Reading a minibinder's interface with GrlR, swap by swap

The target is GrlR, a negative regulator of type III secretion, from Propionispora.

Target sequence: MSKSIWSFQFRTKNLSFGAGTAVLDGDQLIGGDASFYHVGKLSFENDAITGSVCVNKHGTGPSFFGAIHSYTLSLTGHRKEDQMTLSGYMVENPLLKITMELTKILDLE

Starting binder sequence: SSEKELEEAIKILEEAYKKKASLNELVEILVKIKKKVTEENAIKIVKYFKKKGYGGFAFPIAAVLLN

Predicted complex (target, then binder):
């Protein structure tokens, strides 16, 4: 059973937003930052990725999406070596598109 | 003009921020703004909101206007 720690960054086009850390434990992606935590599940088919990540506010600061405190991301992407790029949208408002880039920090095994 | 377009878009979005617009209201406003602004002006709008500390709006603005 593989476990690894990843840094992640949210971006749109060439603009970068919020960043944090996550643990990938098998198919489960769990992480967060000062304002949000997320719990998600990634499915791997070779280097192709599909996933669903639920994001919840845990801090006292404003959310990235105004007054929303909980939302679901539908993501697809790919992995290459120590990198994963996931793109998708907020299920609750699909016009809100997002890219999540992850870089492996270390393997726990 | 492009500059008048930028200034008007910023005014509209700042009013929305001050009125604590919901995410759905903000997205509706952004869809209308997207039809009228260039990608260059969209980037300027995002940078303006990041610099002013309106961080709660900067990401949604980018997510709609630049996609």
């Amino acid at each position: 059973m593989s476990k690894s720690i990843w840094s992640f960054q949210f971006r749109t086009k060439n603009l970068s937003f919020g960043a944090g850390t996550a643990v990938l434990d098998g198919d489960q992606l769990i992480g967060g930052d000062a304002s949000f935590y997320h719990v998600g599940k990634l499915s791997f088919e070779n280097d192709a990725i599909t996933g669903s990540v639920c994001v919840n506010k845990h801090g006292t600061g404003p959310s990235f999406f105004g007054a929303i405190h909980s939302y679901t991301l539908s993501l697809t992407g790919h992995r290459k070596e120590d990198q994963m790029t996931l793109s998708g949208y907020m299920v609750e408002n699909p016009l809100l598109k997002i890219t999540m880039e992850l870089t492996k920090i270390l393997d726990l095994e | 003009s492009s500059e008048k377009e930028l200034e008007e878009a910023i005014k509209i979005l700042e009013e929305a921020y001050k009125k604590k617009a919901s995410l759905n209201e903000l997205v509706e406003i952004l869809v209308k703004i997207k039809k009228k602004v260039t990608e260059e002006n969209a980037i300027k709008i995002v940078k303006y909101f990041k610099k002013k500390g309106y961080g709660g709006f900067a990401f949604p603005i980018a997510a709609v206007l630049l996609n």

All structures and binding effects here are predictions from computer-built interfaces, and none has been measured.

Should we worry or take heart if the starting binder, our first reference, receives p.Val64Trp? There is cause for worry, as binding is predicted to worsen. Val64, in the binder's fourth helix, only grazes the target's Leu95 and Leu96. With tryptophan there, the model cannot place the binder reliably. A light contact can look like room to grow, but the bulky indole ring may simply not fit. Valine stays.

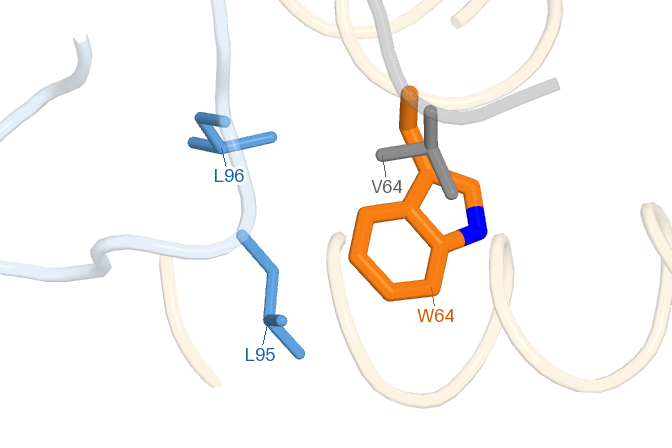
The binder's p.Val64Trp swap beside target Leu95 and Leu96, with the old side chain in gray, the new one in orange and target residues in blue. Each close-up shows one of several predicted models, with close polar atoms joined by dashes; only those that persist from model to model count as bonds in the text.

What do p.Gly56Gln and p.Leu66Asp together do to affinity? They raise predicted affinity greatly. Both positions lie in binder loops. Gly56 only skims the target's Phe64 and Phe65, whereas Gln56 reaches its Phe36. Leu66 rests against target Lys13 and Leu15, but Asp66 hydrogen-bonds to Thr12 and Asn14 and to the target backbone from Lys13 through Leu15. Elsewhere, binder Ile43 meets target Asn14, binder Lys47 meets target Leu15, and the backbone of binder Ala63 bonds with that of target Lys97.

A short carboxylate is well suited to collecting hydrogen bonds from a loop, which a leucine side chain cannot do. That is a plausible source of the gain, though this step cannot divide the credit between the swaps. Both carry forward into the new reference.

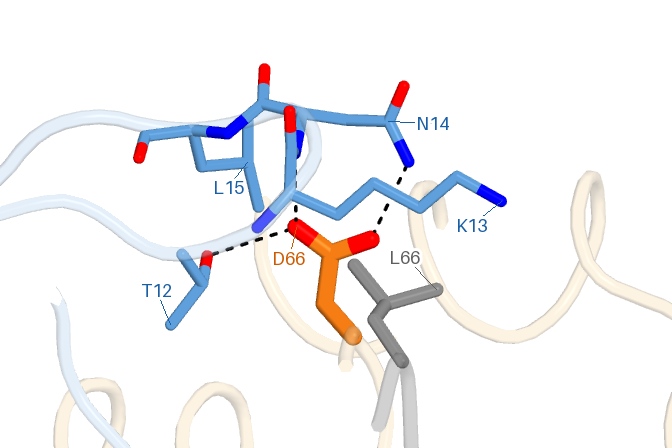
The binder's p.Leu66Asp swap with target Thr12, Lys13, Asn14 and Leu15.

Up, down or flat: where does p.Leu23Lys send binding? Down, in the prediction. Leu23, in the binder's second helix, nestles among the target's Phe65, Ile68, Met90, Asn93 and Leu96. Lysine keeps only Ile68 and Asn93. This patch is mostly hydrophobic, and a narrow chain with a charged tip probably covers it less well than leucine does. The reference is unchanged.

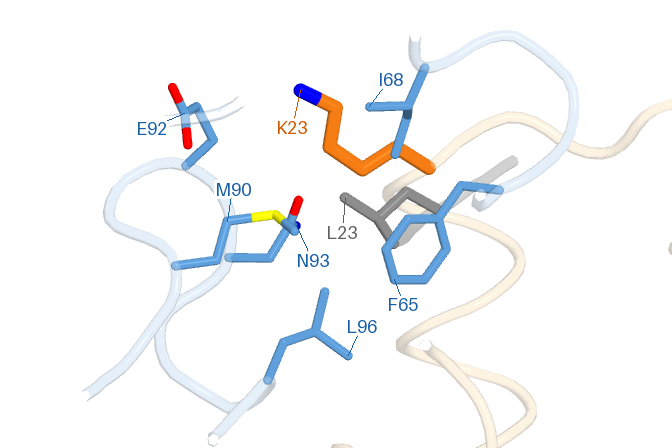
The binder's p.Leu23Lys swap among target Phe65, Ile68, Met90, Glu92, Asn93 and Leu96.

Can you say what p.Ala62Ile does to the interaction? It loosens the modelled interaction. In the binder's fourth helix, alanine and isoleucine both touch target Thr12 and Phe17, so the larger residue finds no new partner. Around it, contacts shuffle. Binder Phe59, Pro60 and Asp66 gain target Met90, Leu96 and Leu15 respectively, while binder Leu23, Ile43 and Val46 lose Met90, Asn14 and Phe17. The branched side chain may nudge the binder into a less comfortable position. Alanine remains.

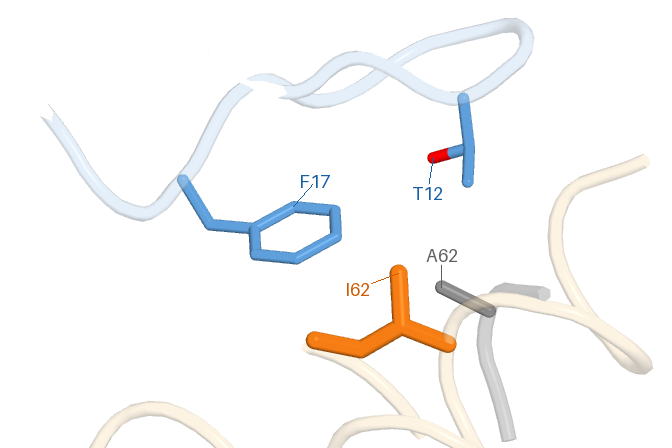
The binder's p.Ala62Ile swap next to target Thr12 and Phe17.

Does p.Ala63Pro combined with p.Asp66Glu make the binder stick better? No, predicted binding is far worse. In the reference, Ala63 of the fourth helix touches target Leu96 and shares a backbone hydrogen bond with Lys97, while Asp66 holds the target loop around Asn14. The variant yields no trustworthy bound structure. Proline lacks a backbone NH and tends to distort helices, and glutamate's extra carbon could push the carboxylate past its partners. Either or both could be responsible, and neither is kept.

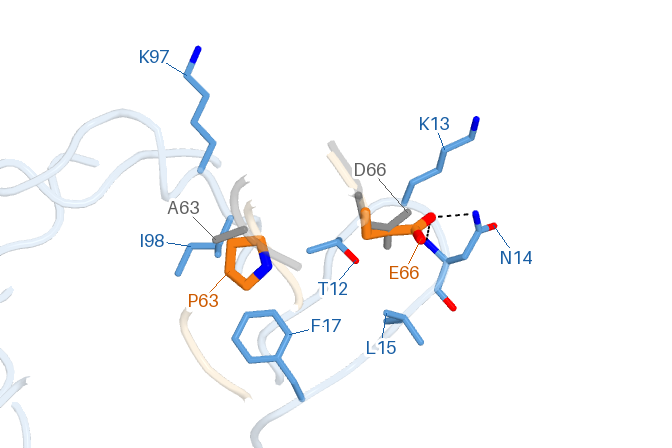
The binder's p.Asp66Glu and p.Ala63Pro swaps with target Thr12, Lys13, Asn14, Leu15, Phe17, Lys97 and Ile98.

Is p.Ala63Glu on its own a worry or a comfort? A serious worry, with binding predicted to fall steeply. Alanine's contacts with target Leu96 and Lys97 give way to a complex too uncertain to interpret. The nearby lysine might seem to invite an acid, but alanine's bond is to its backbone, and the flanking Leu96 and Ile98 are hydrophobic. Burying a charge among them is probably costly. We keep the reference.

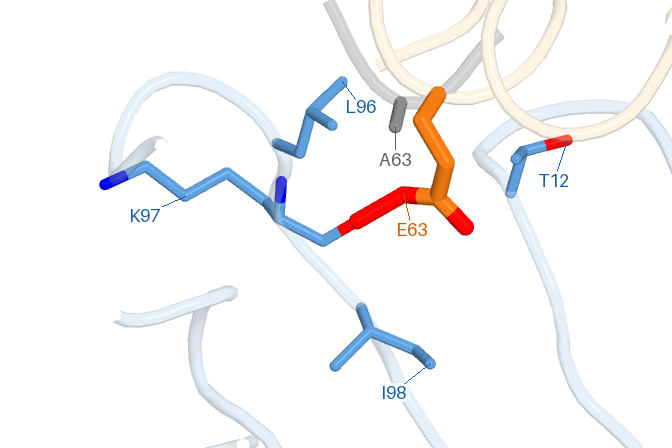
The binder's p.Ala63Glu swap near target Thr12, Leu96, Lys97 and Ile98.

What does p.Leu23Ile do to affinity? Nothing meaningful, as predicted affinity holds about steady. Binder Ile23 keeps the target's Ile68 and Leu96 but gives up Phe65, Met90 and Asn93. Unlike lysine, it preserves the hydrophobic character of the position, which may be enough in this setting despite its shorter reach. With no clear gain, leucine stays.

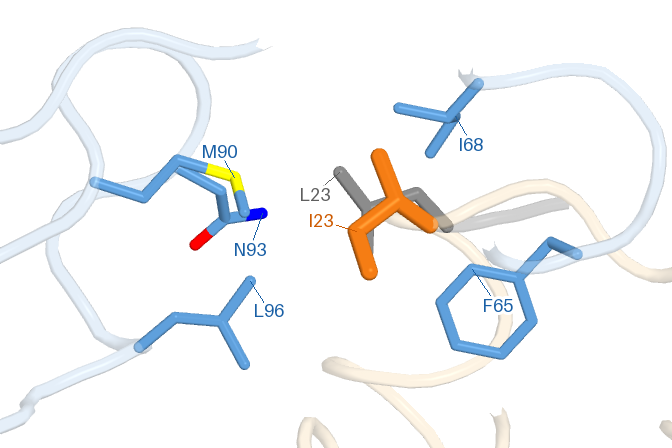
The binder's p.Leu23Ile swap among target Phe65, Ile68, Met90, Asn93 and Leu96.

Is binding up, down or flat with p.Ala63Asp? Far down, by the prediction. Where binder Ala63 sits against target Leu96 and bonds to the Lys97 backbone, aspartate leaves the model without a dependable arrangement of the two proteins. Long and short acids fare alike, which points to charge more than length, and aspartate is also a poor helix former. The swap is dropped.

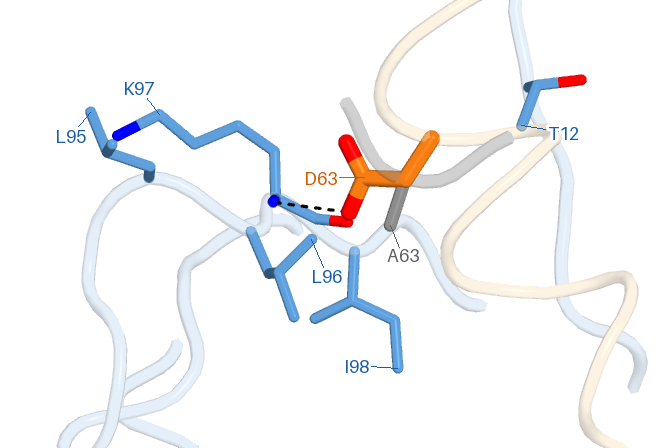
The binder's p.Ala63Asp swap near target Thr12, Leu95, Leu96, Lys97 and Ile98.

How would you say p.Ile43Ala changes the interaction? It tightens the predicted interaction. Ile43, in the binder's third helix, leans on target Asn14, which alanine hardly reaches. Meanwhile binder Lys50, Phe59 and Ala62 all gain contact with target Leu15, although binder Leu23 loses Met90, Val27 loses Asn93 and Val46 loses Phe17. Removing a bulky hydrophobic group from beside a polar asparagine may let the target loop settle, with Leu15 better enclosed. Ala43 joins Gln56 and Asp66 in the reference.

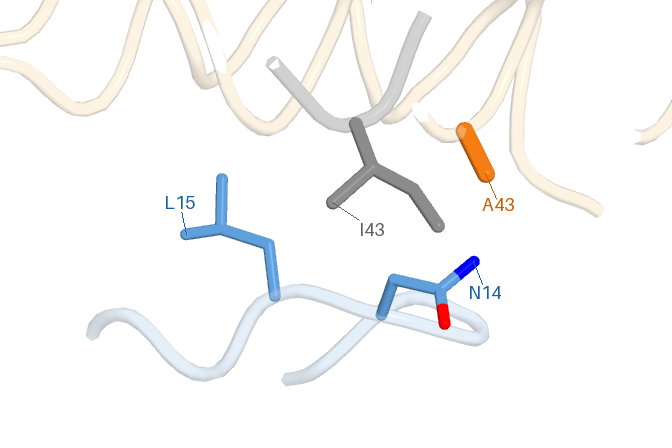
The binder's p.Ile43Ala swap beside target Asn14 and Leu15.

Would p.Lys50Met help the binder stick to the target? No, it makes predicted binding worse. This residue of the binder's third helix touches target Leu15 whether it is lysine or methionine, so the contacts do not explain the loss. Lysine can offer its carbon chain to a leucine while leaving its charged tip in water, and methionine may have little to add. Lysine is retained.

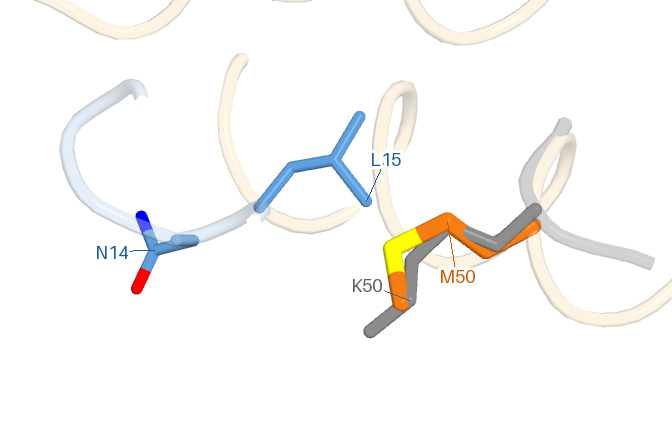
The binder's p.Lys50Met swap with target Asn14 and Leu15.

Should p.Ala21Val together with p.Val27Ala worry us or please us? It should worry us, since binding is predicted to be much worse. Ala21, in a binder loop, has no lasting contact with the target, and valine there merely brushes Phe64. Val27, in the second helix, covers target Leu95 and Leu96, while alanine keeps only Leu95.

The changes spread. Binder Val31 picks up target Leu95, and binder Lys50 gains Phe17 and a hydrogen bond to the Ser16 backbone. However, the salt bridge from binder Glu39 to target Lys13 disappears, as do the contacts of binder Gln56 with Pro62 and binder Phe59 with Leu15. Thinner hydrophobic cover at position 27 is a reasonable suspect, but neither swap is tested alone. Both are discarded.

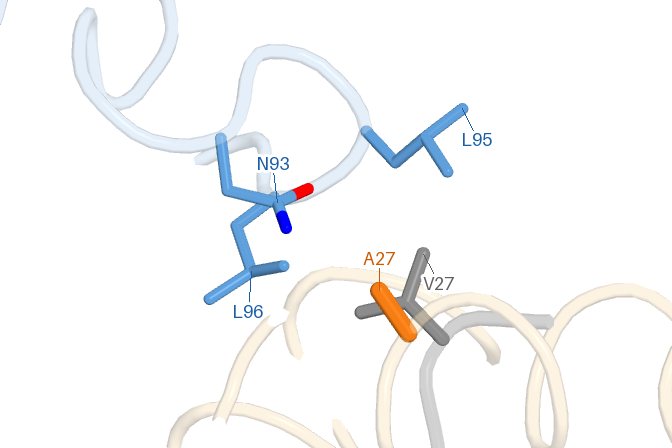
The binder's p.Val27Ala swap beside target Asn93, Leu95 and Leu96.

What does p.Leu23Ile do to affinity now that the reference contains Ala43? It lowers predicted affinity sharply. Binder Leu23 here touches target Ile68 and Leu96, and isoleucine keeps both and adds Phe65. Farther away, binder Phe59 trades target Leu15 for Ile98. Weaker enclosure of Leu15 may matter, but these small shifts hardly account for so large a drop. A swap that is neutral in one background need not be neutral in another, and leucine stays.

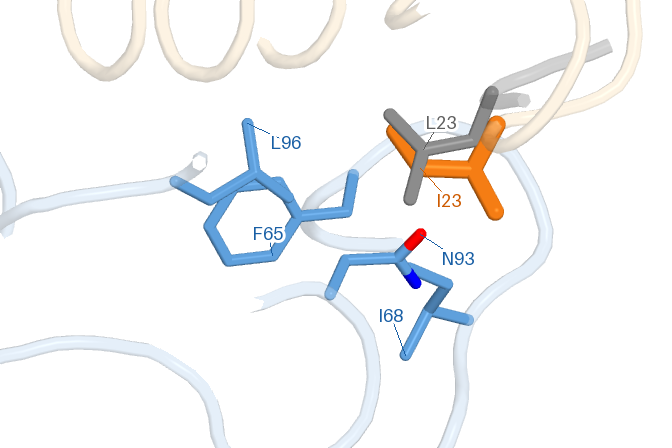
The binder's p.Leu23Ile swap with target Phe65, Ile68, Asn93 and Leu96.

Does p.Ala62Ser move binding up, down or not at all? Down, according to the model. Serine keeps alanine's contacts with target Thr12 and Leu15 and adds a hydrogen bond to Thr12, and binder Val27 regains target Asn93. But binder Asp66 loses its hold on Thr12, hydrogen bond included, along with its backbone-to-backbone bond to target Lys13. The new hydroxyl seems to compete with Asp66 for a partner. With isoleucine also unfavorable, position 62 appears to prefer something small and nonpolar, and alanine is kept.

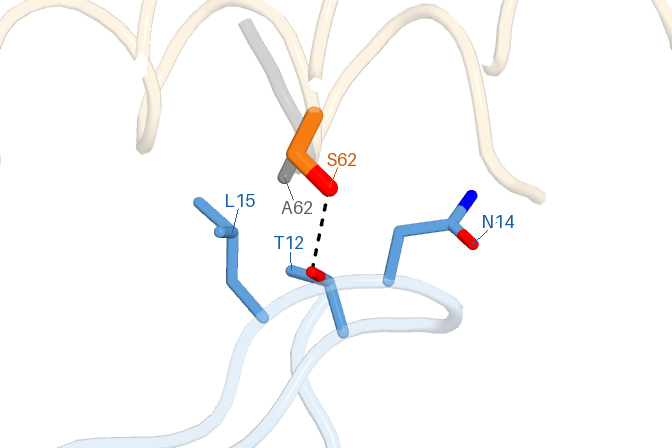
The binder's p.Ala62Ser swap near target Thr12, Asn14 and Leu15.

Can you say what becomes of the interaction with p.Ala63Met? It tightens, in the prediction. Methionine preserves alanine's contact with target Leu96 and the backbone bond to Lys97, and its side chain also lies against Phe17, Phe65, Lys97 and Ile98. Binder Val27 regains target Asn93, while binder Gln56 lets go of target Pro62. A flexible, uncharged chain appears to fill a hydrophobic hollow that alanine leaves largely empty. This also fits the results for the acids: there is room here, but apparently no welcome for negative charge. Met63 enters the reference.

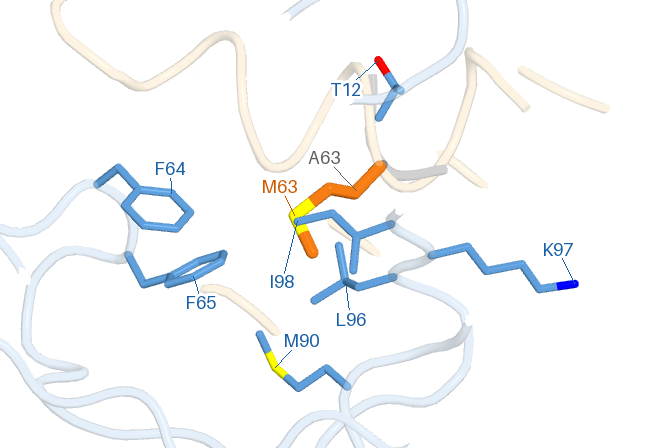
The binder's p.Ala63Met swap among target Thr12, Phe64, Phe65, Met90, Leu96, Lys97 and Ile98.

With Met63 in place, does p.Leu23Ile plus p.Ala62Ser make the binder stick better? No, predicted binding stays roughly where it was. Binder Ile23 keeps target Ile68 and Leu96 but loses Phe65. Binder Ser62 again bonds to target Thr12 at the expense of Asp66, and binder Val46 loses target Leu15. Asp66 does keep its backbone-to-backbone bond with Lys13 this time. Each swap hurt the previous reference, so Met63 may make the interface more forgiving, though the contacts cannot establish that. Neither is adopted.

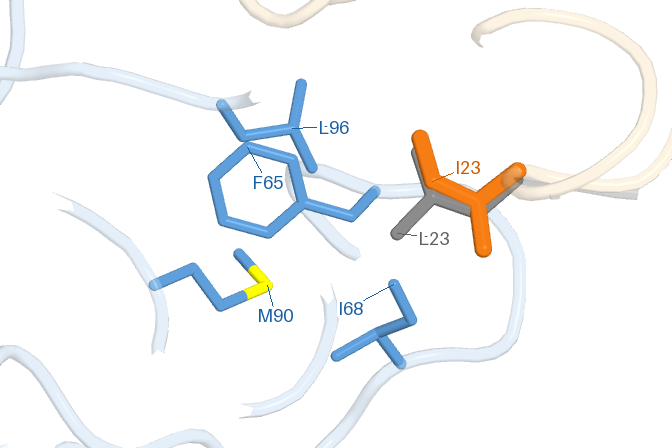
The binder's p.Leu23Ile swap beside target Phe65, Ile68, Met90 and Leu96.

Is p.Asn67Ser grounds for worry or for hope? Neither, as it seems to leave predicted binding alone. The binder's C-terminal residue touches target Lys97 as either asparagine or serine. Both are small and polar, and this contact probably asks for little more. Asparagine remains.

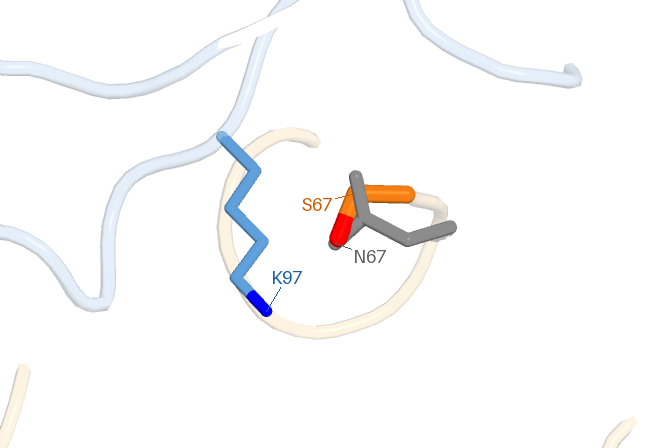
The binder's p.Asn67Ser swap next to target Lys97.

What do p.Asp66Ser and p.Asn67Val together do to affinity? They lower predicted affinity greatly. Binder Asp66 is hydrogen-bonded into the target loop at Thr12, Lys13 and Asn14, whereas serine only glances off Lys13 and Lys97. Binder Val67 leaves target Lys97 and uses its backbone to bond with Thr12 and Asn14. Binder Leu23 also loses target Phe65, and Val27 loses Asn93. The rearranged tail seems a poor substitute for the aspartate's network, although the valine may share the blame. The reference stands.

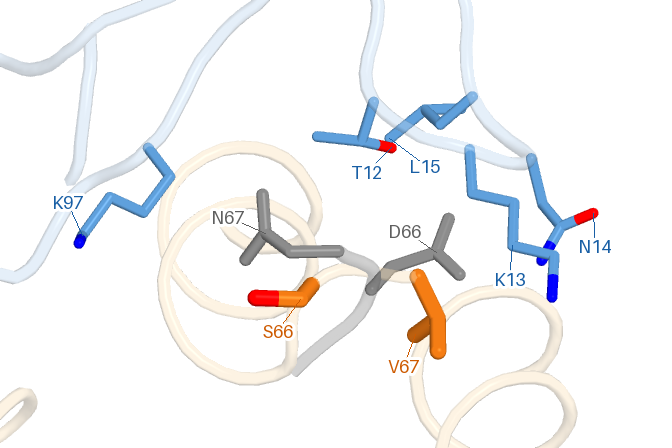
The binder's p.Asp66Ser and p.Asn67Val swaps with target Thr12, Lys13, Asn14, Leu15 and Lys97.

The best design overall carries p.Ile43Ala, p.Gly56Gln, p.Ala63Met and p.Leu66Asp. It is predicted to bind far better than the starting binder, with a confidently modelled interface.

Final binder sequence: SSEKELEEAIKILEEAYKKKASLNELVEILVKIKKKVTEENAAKIVKYFKKKGYGQFAFPIAMVLDN

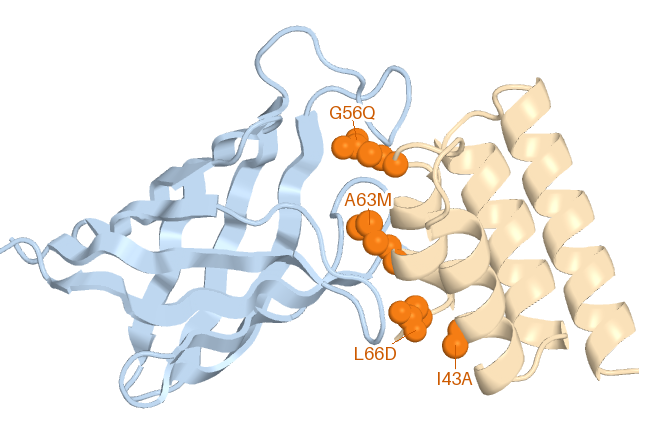
The whole final complex, with the target in pale blue, the binder in pale orange and the side chains that differ from the start as orange spheres.

What, then, does GrlR want from a binder? The predictions favor hydrophobic cover beside a precise polar anchor. Binder Met63 reaches in among target Phe17, Phe65, Leu96 and Ile98, while binder Leu23 and Val27 extend the cover over Ile68 and Leu95. Binder Val46, Lys50, Phe59 and Ala62 surround target Leu15. For the anchor, they favor aspartate at binder position 66, bonded to the target loop from Thr12 to Asn14, with small alanines at 43 and 62 leaving it room. Binder Gln56 bonds to the backbone of target Phe64 and binder Asn24 to target Asn93, though neither contribution is isolated. Position 67 accepts asparagine or serine.

The predictions argue against acids at binder position 63, lysine at 23, tryptophan at 64, methionine at 50 and isoleucine at 62. Isoleucine at 23 and serine at 62 are neutral at best. Proline at 63, alanine at 27 and replacements for Asp66 also deserve caution, though each fares badly only as part of a pair.